A histidine set in a β-strand marked this site on a bacterial HicB family protein, with a tryptophan on a nearby strand and a helix to one side. The binder was a nanobody of 124 residues. All structures and binding effects described here were computed, and none was measured.

Target sequence: MAKRAKKYTATVERDEAGWWVATVHGIVGVHTQGRTLEQVRERVREALAAARPGAILGEVVIKPQDLGALLRKVQAARQRAKKQDAEAQKLLRLAARELKAKGVGRRDAGELLGVSFQRVQQLVDE

Starting nanobody: QVKLEESGGGLVQAGGSLRLSCAASERTVSRRVMAWFRQAPGAEREFVAVIFWFRGRTYYADSVKGRFTISRDNAKVTVYLQMNNLKREDTAVYFCAVLPYAGAVLAPEHYGYWGQGTQVTVSS

Structure prediction before any mutation:
């Protein structure tokens, strides 16, 4: 019917012995397991292509069930930290440039911003 | 080299039961997909049942659902096929097979290790 390649979603879970196991949604006859996520991704792609010529692997959903909540917390905390750091650097750059525009010397600007006067120069020149 | 040894085949009357066993020679097989296939005279090998290590999932050919049960004993590295309410069309050589780490489980050409087979004959 359609000429476009059909995309299939796979779910990857960890078994009791620490192997990653992939199943493909909508296809009962495709199975893959591996010791690493990389192995499983490659093997499921190969197995899917063999079971359904022309099919391609789309989304891969990883469910480390016993660690999912902790991993979610880690990812969220790291994302918040990265965002805050980016905001701080943006504001520091803006402040250094504004202080220079108002005639504040680099030594005084460094004291106001809590950075070295060399860092003030870097921020202005960026 | 993995060796698979089937046992438990034989002659049985229609409506009867048999239990097939397949023992594997190496423990590394205990965490792989294992399956039963069968081949009637003059026919191609056909899928019967498969058992996955993960979650103990099983799948059956439509022709055997409700009558056959696949199970395994990981400590012995053995797979079983309990066959109930046997019919004449179940007559075949039954083969145990092991899938490599990935493949299409319904396709016999994707299985890497095979037993020599055990004959099941169902009489009227």
């Amino acid at each position: 019917m359609a000429k476009r390649a059909k995309k299939y979603t796979a779910t990857v879970e960890r078994d009791e012995a620490g192997w990653w196991v992939a199943t493909v949604h909508g296809i009962v006859g495709v199975h893959t397991q591996g010791r690493t996520l990389e192995q499983v991704r490659e093997r499921v792609r190969e197995a899917l292509a063999a079971a359904r010529p022309g099919a391609i692997l789309g989304e891969v959903v990883i469910k480390p069930q016993d660690l999912g909540a902790l991993l979610r917390k880690v990812q969220a905390a790291r994302q918040r930290a990265k965002k805050q750091d980016a905001e701080a650097q943006k504001l520091l750059r803006l402040a250094a440039r504004e202080l220079k525009a108002k005639g504040v010397g680099r030594r005084d600007a460094g004291e106001l911003l809590g950075v070295s006067f060399q860092r003030v120069q870097q921020l202005v020149d960026e | 080299q993995v060796k698979l040894e089937e046992s438990g085949g034989g002659l049985v009357q229609a409506g009867g039961s048999l239990r097939l066993s397949c023992a594997a020679s190496e423990r590394t097989v205990s965490r792989r997909v294992m399956a039963w296939f069968r081949q009637a005279p003059g026919a191609e090998r056909e899928f019967v049942a498969v058992i996955f290590w993960f979650r103990g999932r099983t799948y059956y050919a439509d022709s055997v659902k409700g009558r056959f049960t696949i199970s395994r004993d990981n400590a012995k590295v053995t797979v079983y096929l309990q066959m109930n309410n046997l019919k004449r069309e179940d007559t075949a050589v039954y083969f145990c097979a092991v899938l490599p780490y990935a493949g299409a489980v319904l396709a016999p050409e994707h299985y890497g290790y095979w037993g020599q087979g055990t004959q099941v004959t169902v009489s009227s």

Numbering ran sequentially along each chain, not by an antibody scheme. Each trial was made on, and compared with, the working design, meaning the best so far. At first this was the starting nanobody, which could not be placed reliably on the target.

Trial 1 paired Arg31Leu in CDR1 with Val105Ile in CDR3 and was predicted to bind about as well as the start. Neither design had a dependable pose, so there were no contacts to compare. The edits were dropped.

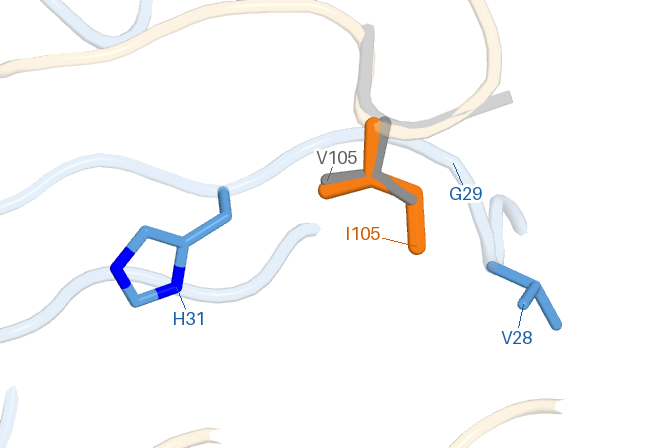
Val105Ile near target Val28, Gly29 and His31, with the old side chain gray, the new one orange and target residues blue. Each close-up shows one of several predicted models, with close polar atoms joined by dashes; the discussion ignores those that don't recur across predictions.

In trial 2, Phe54Ile and Tyr59Lys in CDR2, with Leu106Gly in CDR3, were expected to hurt. Each removed an aromatic ring or a nonpolar side chain, but without a trustworthy pose the cause remained open.

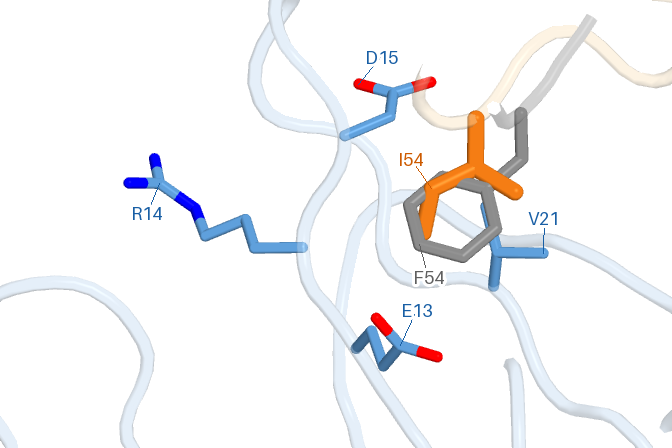
Phe54Ile near target Glu13, Arg14, Asp15 and Val21.

Trial 3 combined Arg55Asn and Arg57Ser in CDR2 with Tyr101Arg in CDR3 and was predicted to bind worse. Positive charge moved between loops, but the placement was still too uncertain to interpret. The start remained the working design.

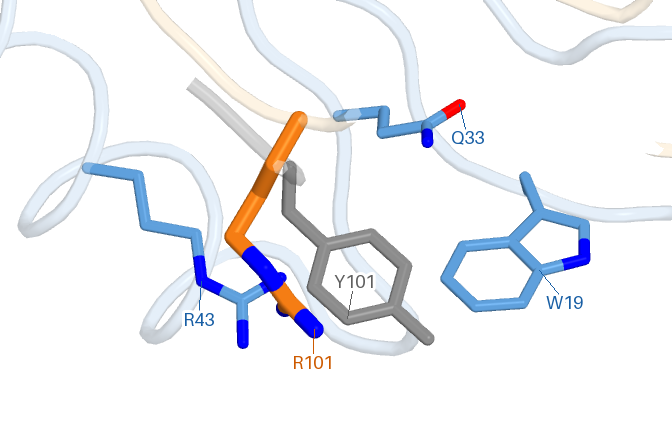
Tyr101Arg near target Trp19, Gln33 and Arg43.

Leu106Phe in CDR3, the sole edit of trial 4, was expected to help. The nanobody now took a definite position, with Phe106 resting against Val28 and Gly29 in a target loop. Glycine leaves its backbone exposed, and a flat ring probably covered that surface better than branched leucine. This became the working design.

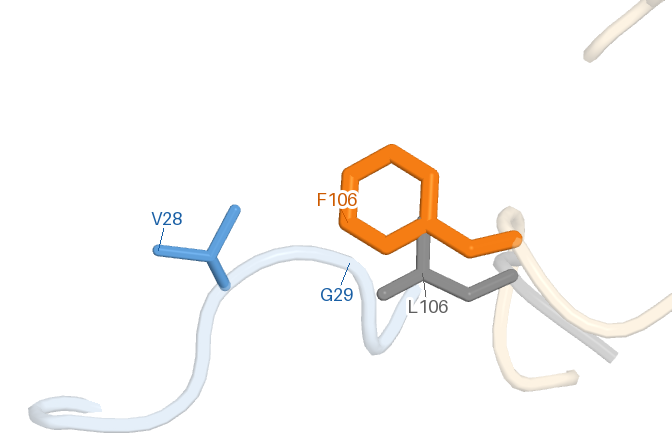
Leu106Phe beside target Val28 and Gly29.

Trial 5, Arg55Ile in CDR2 with Leu99Lys in CDR3, left predicted binding about level. Arg55 had formed a salt bridge with target Glu13, whereas isoleucine lay against target Val21. Leu99 had touched target His31, whereas lysine found no lasting partner. The pose also shifted: binder Arg31 gained contacts with target Gln33, for example, while binder Val33 left target His31. Gains and losses may have cancelled, and neither edit was kept.

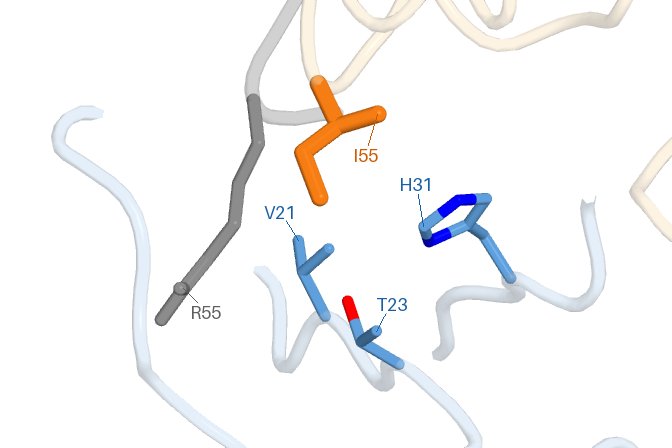
Arg55Ile near target Val21, Thr23 and His31, with the old binder laid onto the new pose.

With Tyr59Phe in CDR2 and Gly103His in CDR3, trial 6 was predicted to bind worse, and its pose became uncertain. Tyr59 had leaned on target Val28, and Gly103 had made a backbone-to-backbone hydrogen bond with target His31. So close an approach may have left no room for a bulky side chain at 103, although loss of the tyrosine hydroxyl could also have mattered.

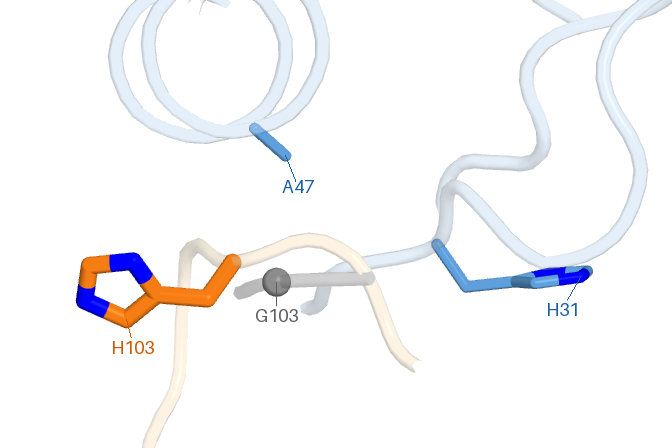
Gly103His near target His31 and Ala47.

Trial 7 introduced Arg31Thr in CDR1 and Ala102Ser in CDR3, and was predicted to bind far better. Serine kept alanine's packing against target Thr32 and Arg43, and added hydrogen bonds to Thr32 and to the target backbone at His31 and Arg43. A small hydroxyl thus seemed to suit the polar groups between strand and helix. Arg31 had contacted target Ala17, Trp19 and Gln33, while threonine held no stable contact here. Binder Val105 also gained packing with target Val30. The serine offered the more visible explanation, but neither edit was tested alone. Both were carried forward.

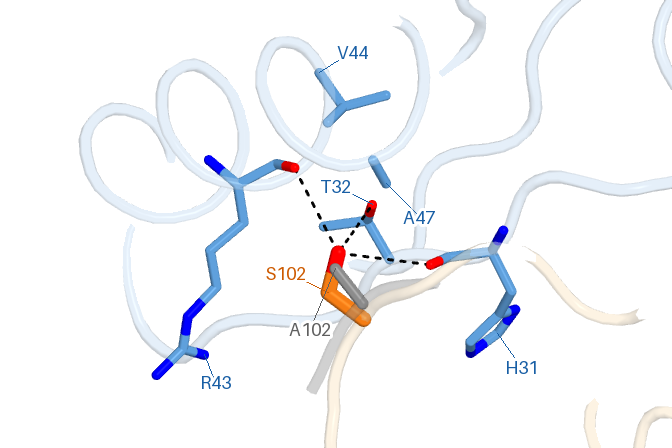
Ala102Ser among target His31, Thr32, Arg43, Val44 and Ala47.

In trial 8, Phe52Thr in CDR2, with Ala104Val and His110Phe in CDR3, was expected to help. Valine retained alanine's contact with target Ala51, and Phe110 settled against target Ala50, which histidine had only grazed. More nonpolar surface plausibly suited these helix alanines. Thr52 gave up most of the old ring's contact with target His31. Elsewhere, binder Thr31 gained hydrogen bonds to target Trp19 and Gln33, while binder Tyr101 and Val105 lost some packing. All three edits joined the working design, their separate shares unknown.

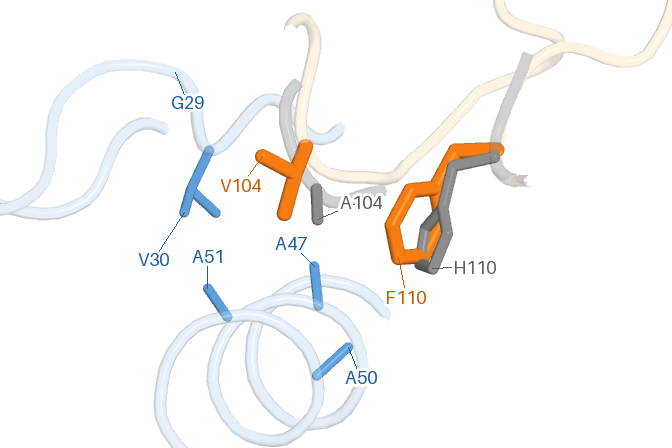
Ala104Val and His110Phe near target Gly29, Val30, Ala47, Ala50 and Ala51.

Trp53Ala in CDR2 and Pro100Lys in CDR3 made up trial 9, which was predicted to bind better. Tryptophan had lain across target Asp15, Glu16 and Ala17, and alanine lost these contacts. Neither residue at 100 engaged the target consistently. Binder Thr31 gained packing against target Trp19 as binder Arg32 lost it, and Tyr101 regained its packing with target Gln33. The contacts did not clearly explain the gain, though the loops may have settled more comfortably. Both edits were kept.

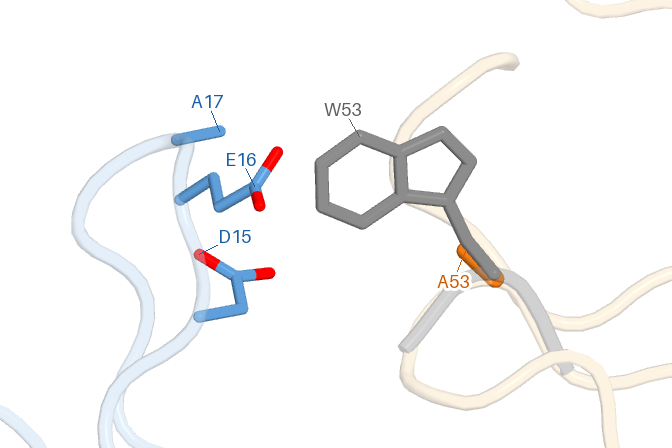
Trp53Ala beside target Asp15, Glu16 and Ala17.

Trial 10 made Thr31Ser in CDR1 and Leu99Tyr in CDR3, with little predicted effect. Serine preserved the hydrogen bonds to target Trp19 and Gln33 but, lacking threonine's methyl group, lost the packing against Trp19. Tyrosine kept leucine's contact with target His31 and added a hydrogen bond to its backbone. One change may have offset the other, and the working design stood.

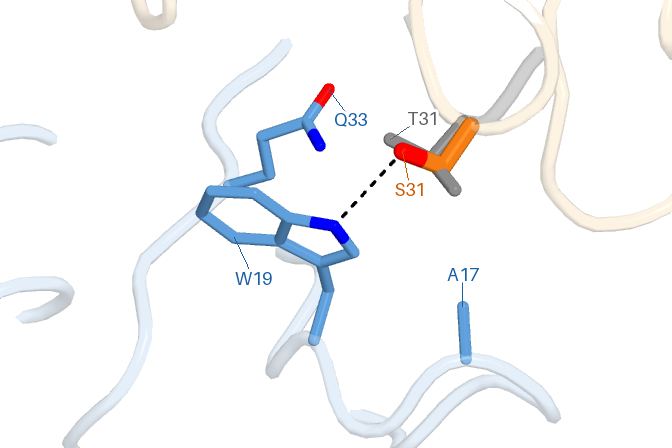
Thr31Ser near target Ala17, Trp19 and Gln33.

Pro108Glu in CDR3, trial 11, was expected neither to help nor to hurt. Neither side chain had a regular partner on the target, so the new charge presumably had little to act on. It was not adopted.

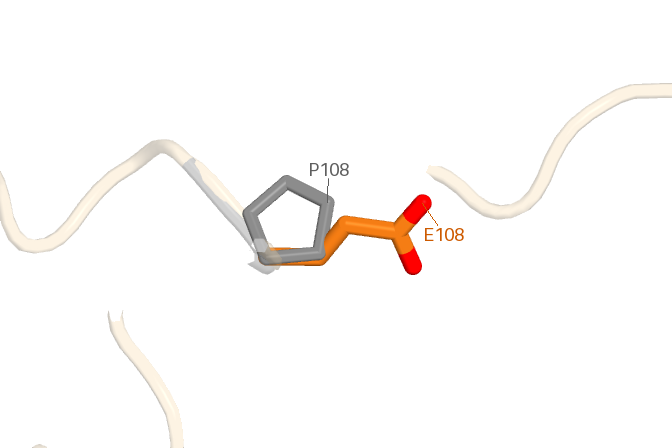
Pro108Glu, with no target residue close enough to be drawn.

For Ala107Lys in CDR3, trial 12, predicted binding was essentially unchanged. Alanine had made no persistent contact, and the longer lysine merely brushed target Ala50, which offered no complementary charge. Alanine stayed.

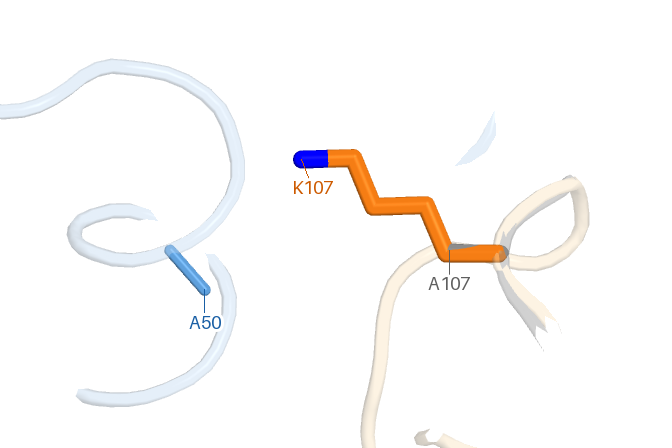
Ala107Lys near target Ala50.

Trial 13 joined Thr31Lys in CDR1 to Ser102Asn in CDR3 and was predicted to bind far worse. Lysine lost threonine's hold on target Trp19 and scarcely reached Gln33. Asparagine still lay against target Thr32 and Arg43 and bonded to the Arg43 backbone, but the hydrogen bond to Thr32 was gone. At both positions, a longer side chain apparently misplaced its polar group.

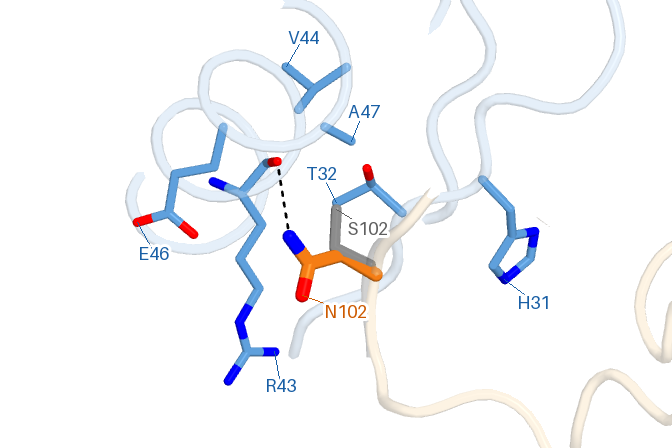
Ser102Asn among target His31, Thr32, Arg43, Val44, Glu46 and Ala47.

The CDR3 edits of trial 14, Tyr101Glu, Ser102Phe and Val104Pro, were expected to hurt greatly. Glutamate gained a salt bridge with target Arg43 but lost tyrosine's packing with Gln33. Phenylalanine reached further, to target Glu46 and Ala47, while forfeiting serine's hydrogen bonds. Proline touched target Ala50 as well as Ala51, but may have constrained the loop. The new contacts evidently did not repay what was lost.

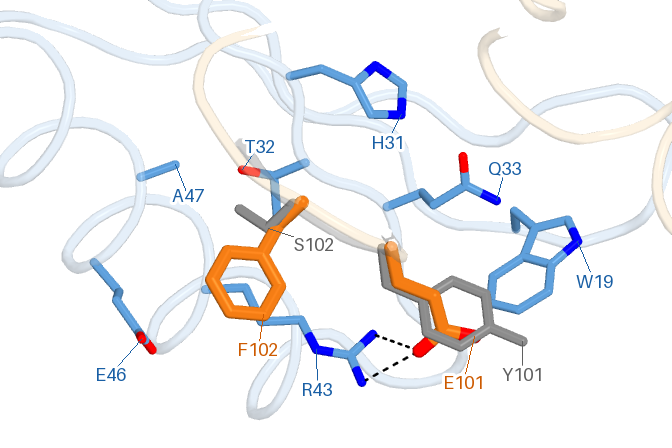
Ser102Phe and Tyr101Glu near target Trp19, Thr32, Gln33, Arg43, Glu46 and Ala47.

Trial 15, Phe54Asn in CDR2 with Val105Thr in CDR3, was predicted to bind far worse and could no longer be placed with confidence. Phe54 had covered target Glu13, Asp15 and Val21, while Val105 had both packed against target Gly29 and paired with its backbone. Both replacements were more polar, and burying them probably cost more.

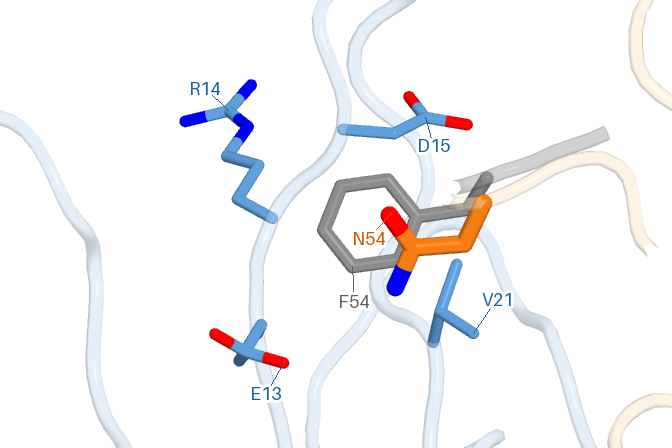
Phe54Asn near target Glu13, Arg14, Asp15 and Val21, with the variant laid onto the earlier design's pose.

In trial 16, Thr31Leu in CDR1 and Val105Tyr in CDR3 were expected to hurt badly. Leucine kept the backbone hydrogen bond to target Gln33, but traded threonine's bond and packing with Trp19 for contact with Ala17. Tyrosine preserved valine's interactions with target Gly29 and also reached His31. Losing Trp19 was a plausible cost, as in trial 13, though the bulkier tyrosine could have contributed. Leucine at 31 had brought no evident penalty in trial 1, but there it replaced arginine in a design without a settled pose.

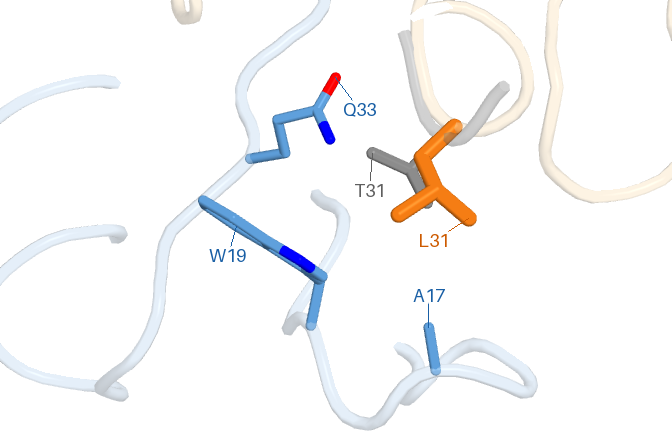
Thr31Leu near target Ala17, Trp19 and Gln33.

Phe54Asp in CDR2 and Leu99Asn in CDR3 formed trial 17, which was predicted to bind far worse. No reliable pose remained. The edits removed the ring over target Val21 and the leucine against target His31, and aspartate may also have been repelled by target Glu13 and Asp15.

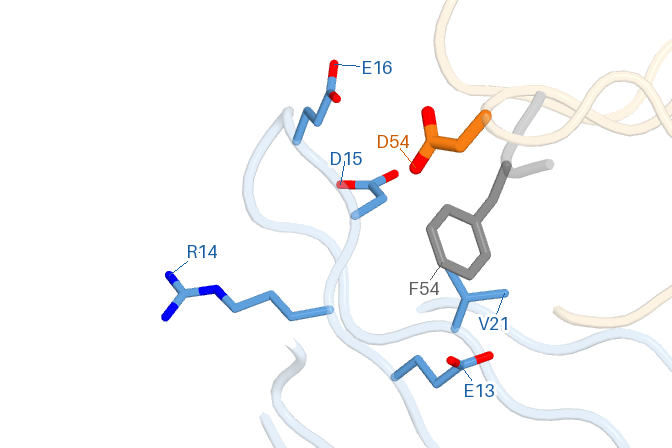
Phe54Asp near target Glu13, Arg14, Asp15, Glu16 and Val21, with the variant laid onto the earlier design's pose.

The working design from trial 9 was the best overall. It carried Arg31Thr, Phe52Thr, Trp53Ala, Pro100Lys, Ala102Ser, Ala104Val, Leu106Phe and His110Phe, had a confidently modelled interface, and was predicted to bind far better than the start.

Final nanobody: QVKLEESGGGLVQAGGSLRLSCAASERTVSTRVMAWFRQAPGAEREFVAVITAFRGRTYYADSVKGRFTISRDNAKVTVYLQMNNLKREDTAVYFCAVLKYSGVVFAPEFYGYWGQGTQVTVSS

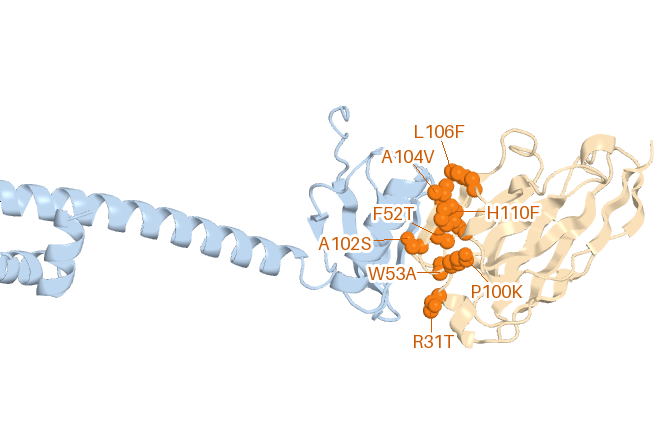
The final complex, with the target pale blue, the binder pale orange and side chains that differ from the start as orange spheres.

The predictions favored a CDR3 running along the target's histidine-bearing strand and adjoining loop, with binder Tyr101, Gly103 and Val105 pairing through their backbones with target Gln33, His31 and Gly29. Within this stretch they favored a small hydroxyl at 102 for target Thr32 and Arg43, glycine at 103, and an aromatic ring at 106 over target Val28 and Gly29, the only gain traced to a single edit. Nonpolar side chains at 104 and 110 met the helix alanines, while binder Val33 and Leu99 lay against target His31. Outside CDR3, the preference was for threonine or perhaps serine at 31 beside target Trp19, and phenylalanine at 54 over target Val21, accompanied by Arg55 at target Glu13 and Tyr59 at target Val28.

Charges added at binder 107 and 108 brought no predicted benefit. The changes to avoid, each seen only alongside other edits, were larger side chains at 102 or 103, long ones at 31, and loss of the ring at 54, especially to a small polar or acidic residue.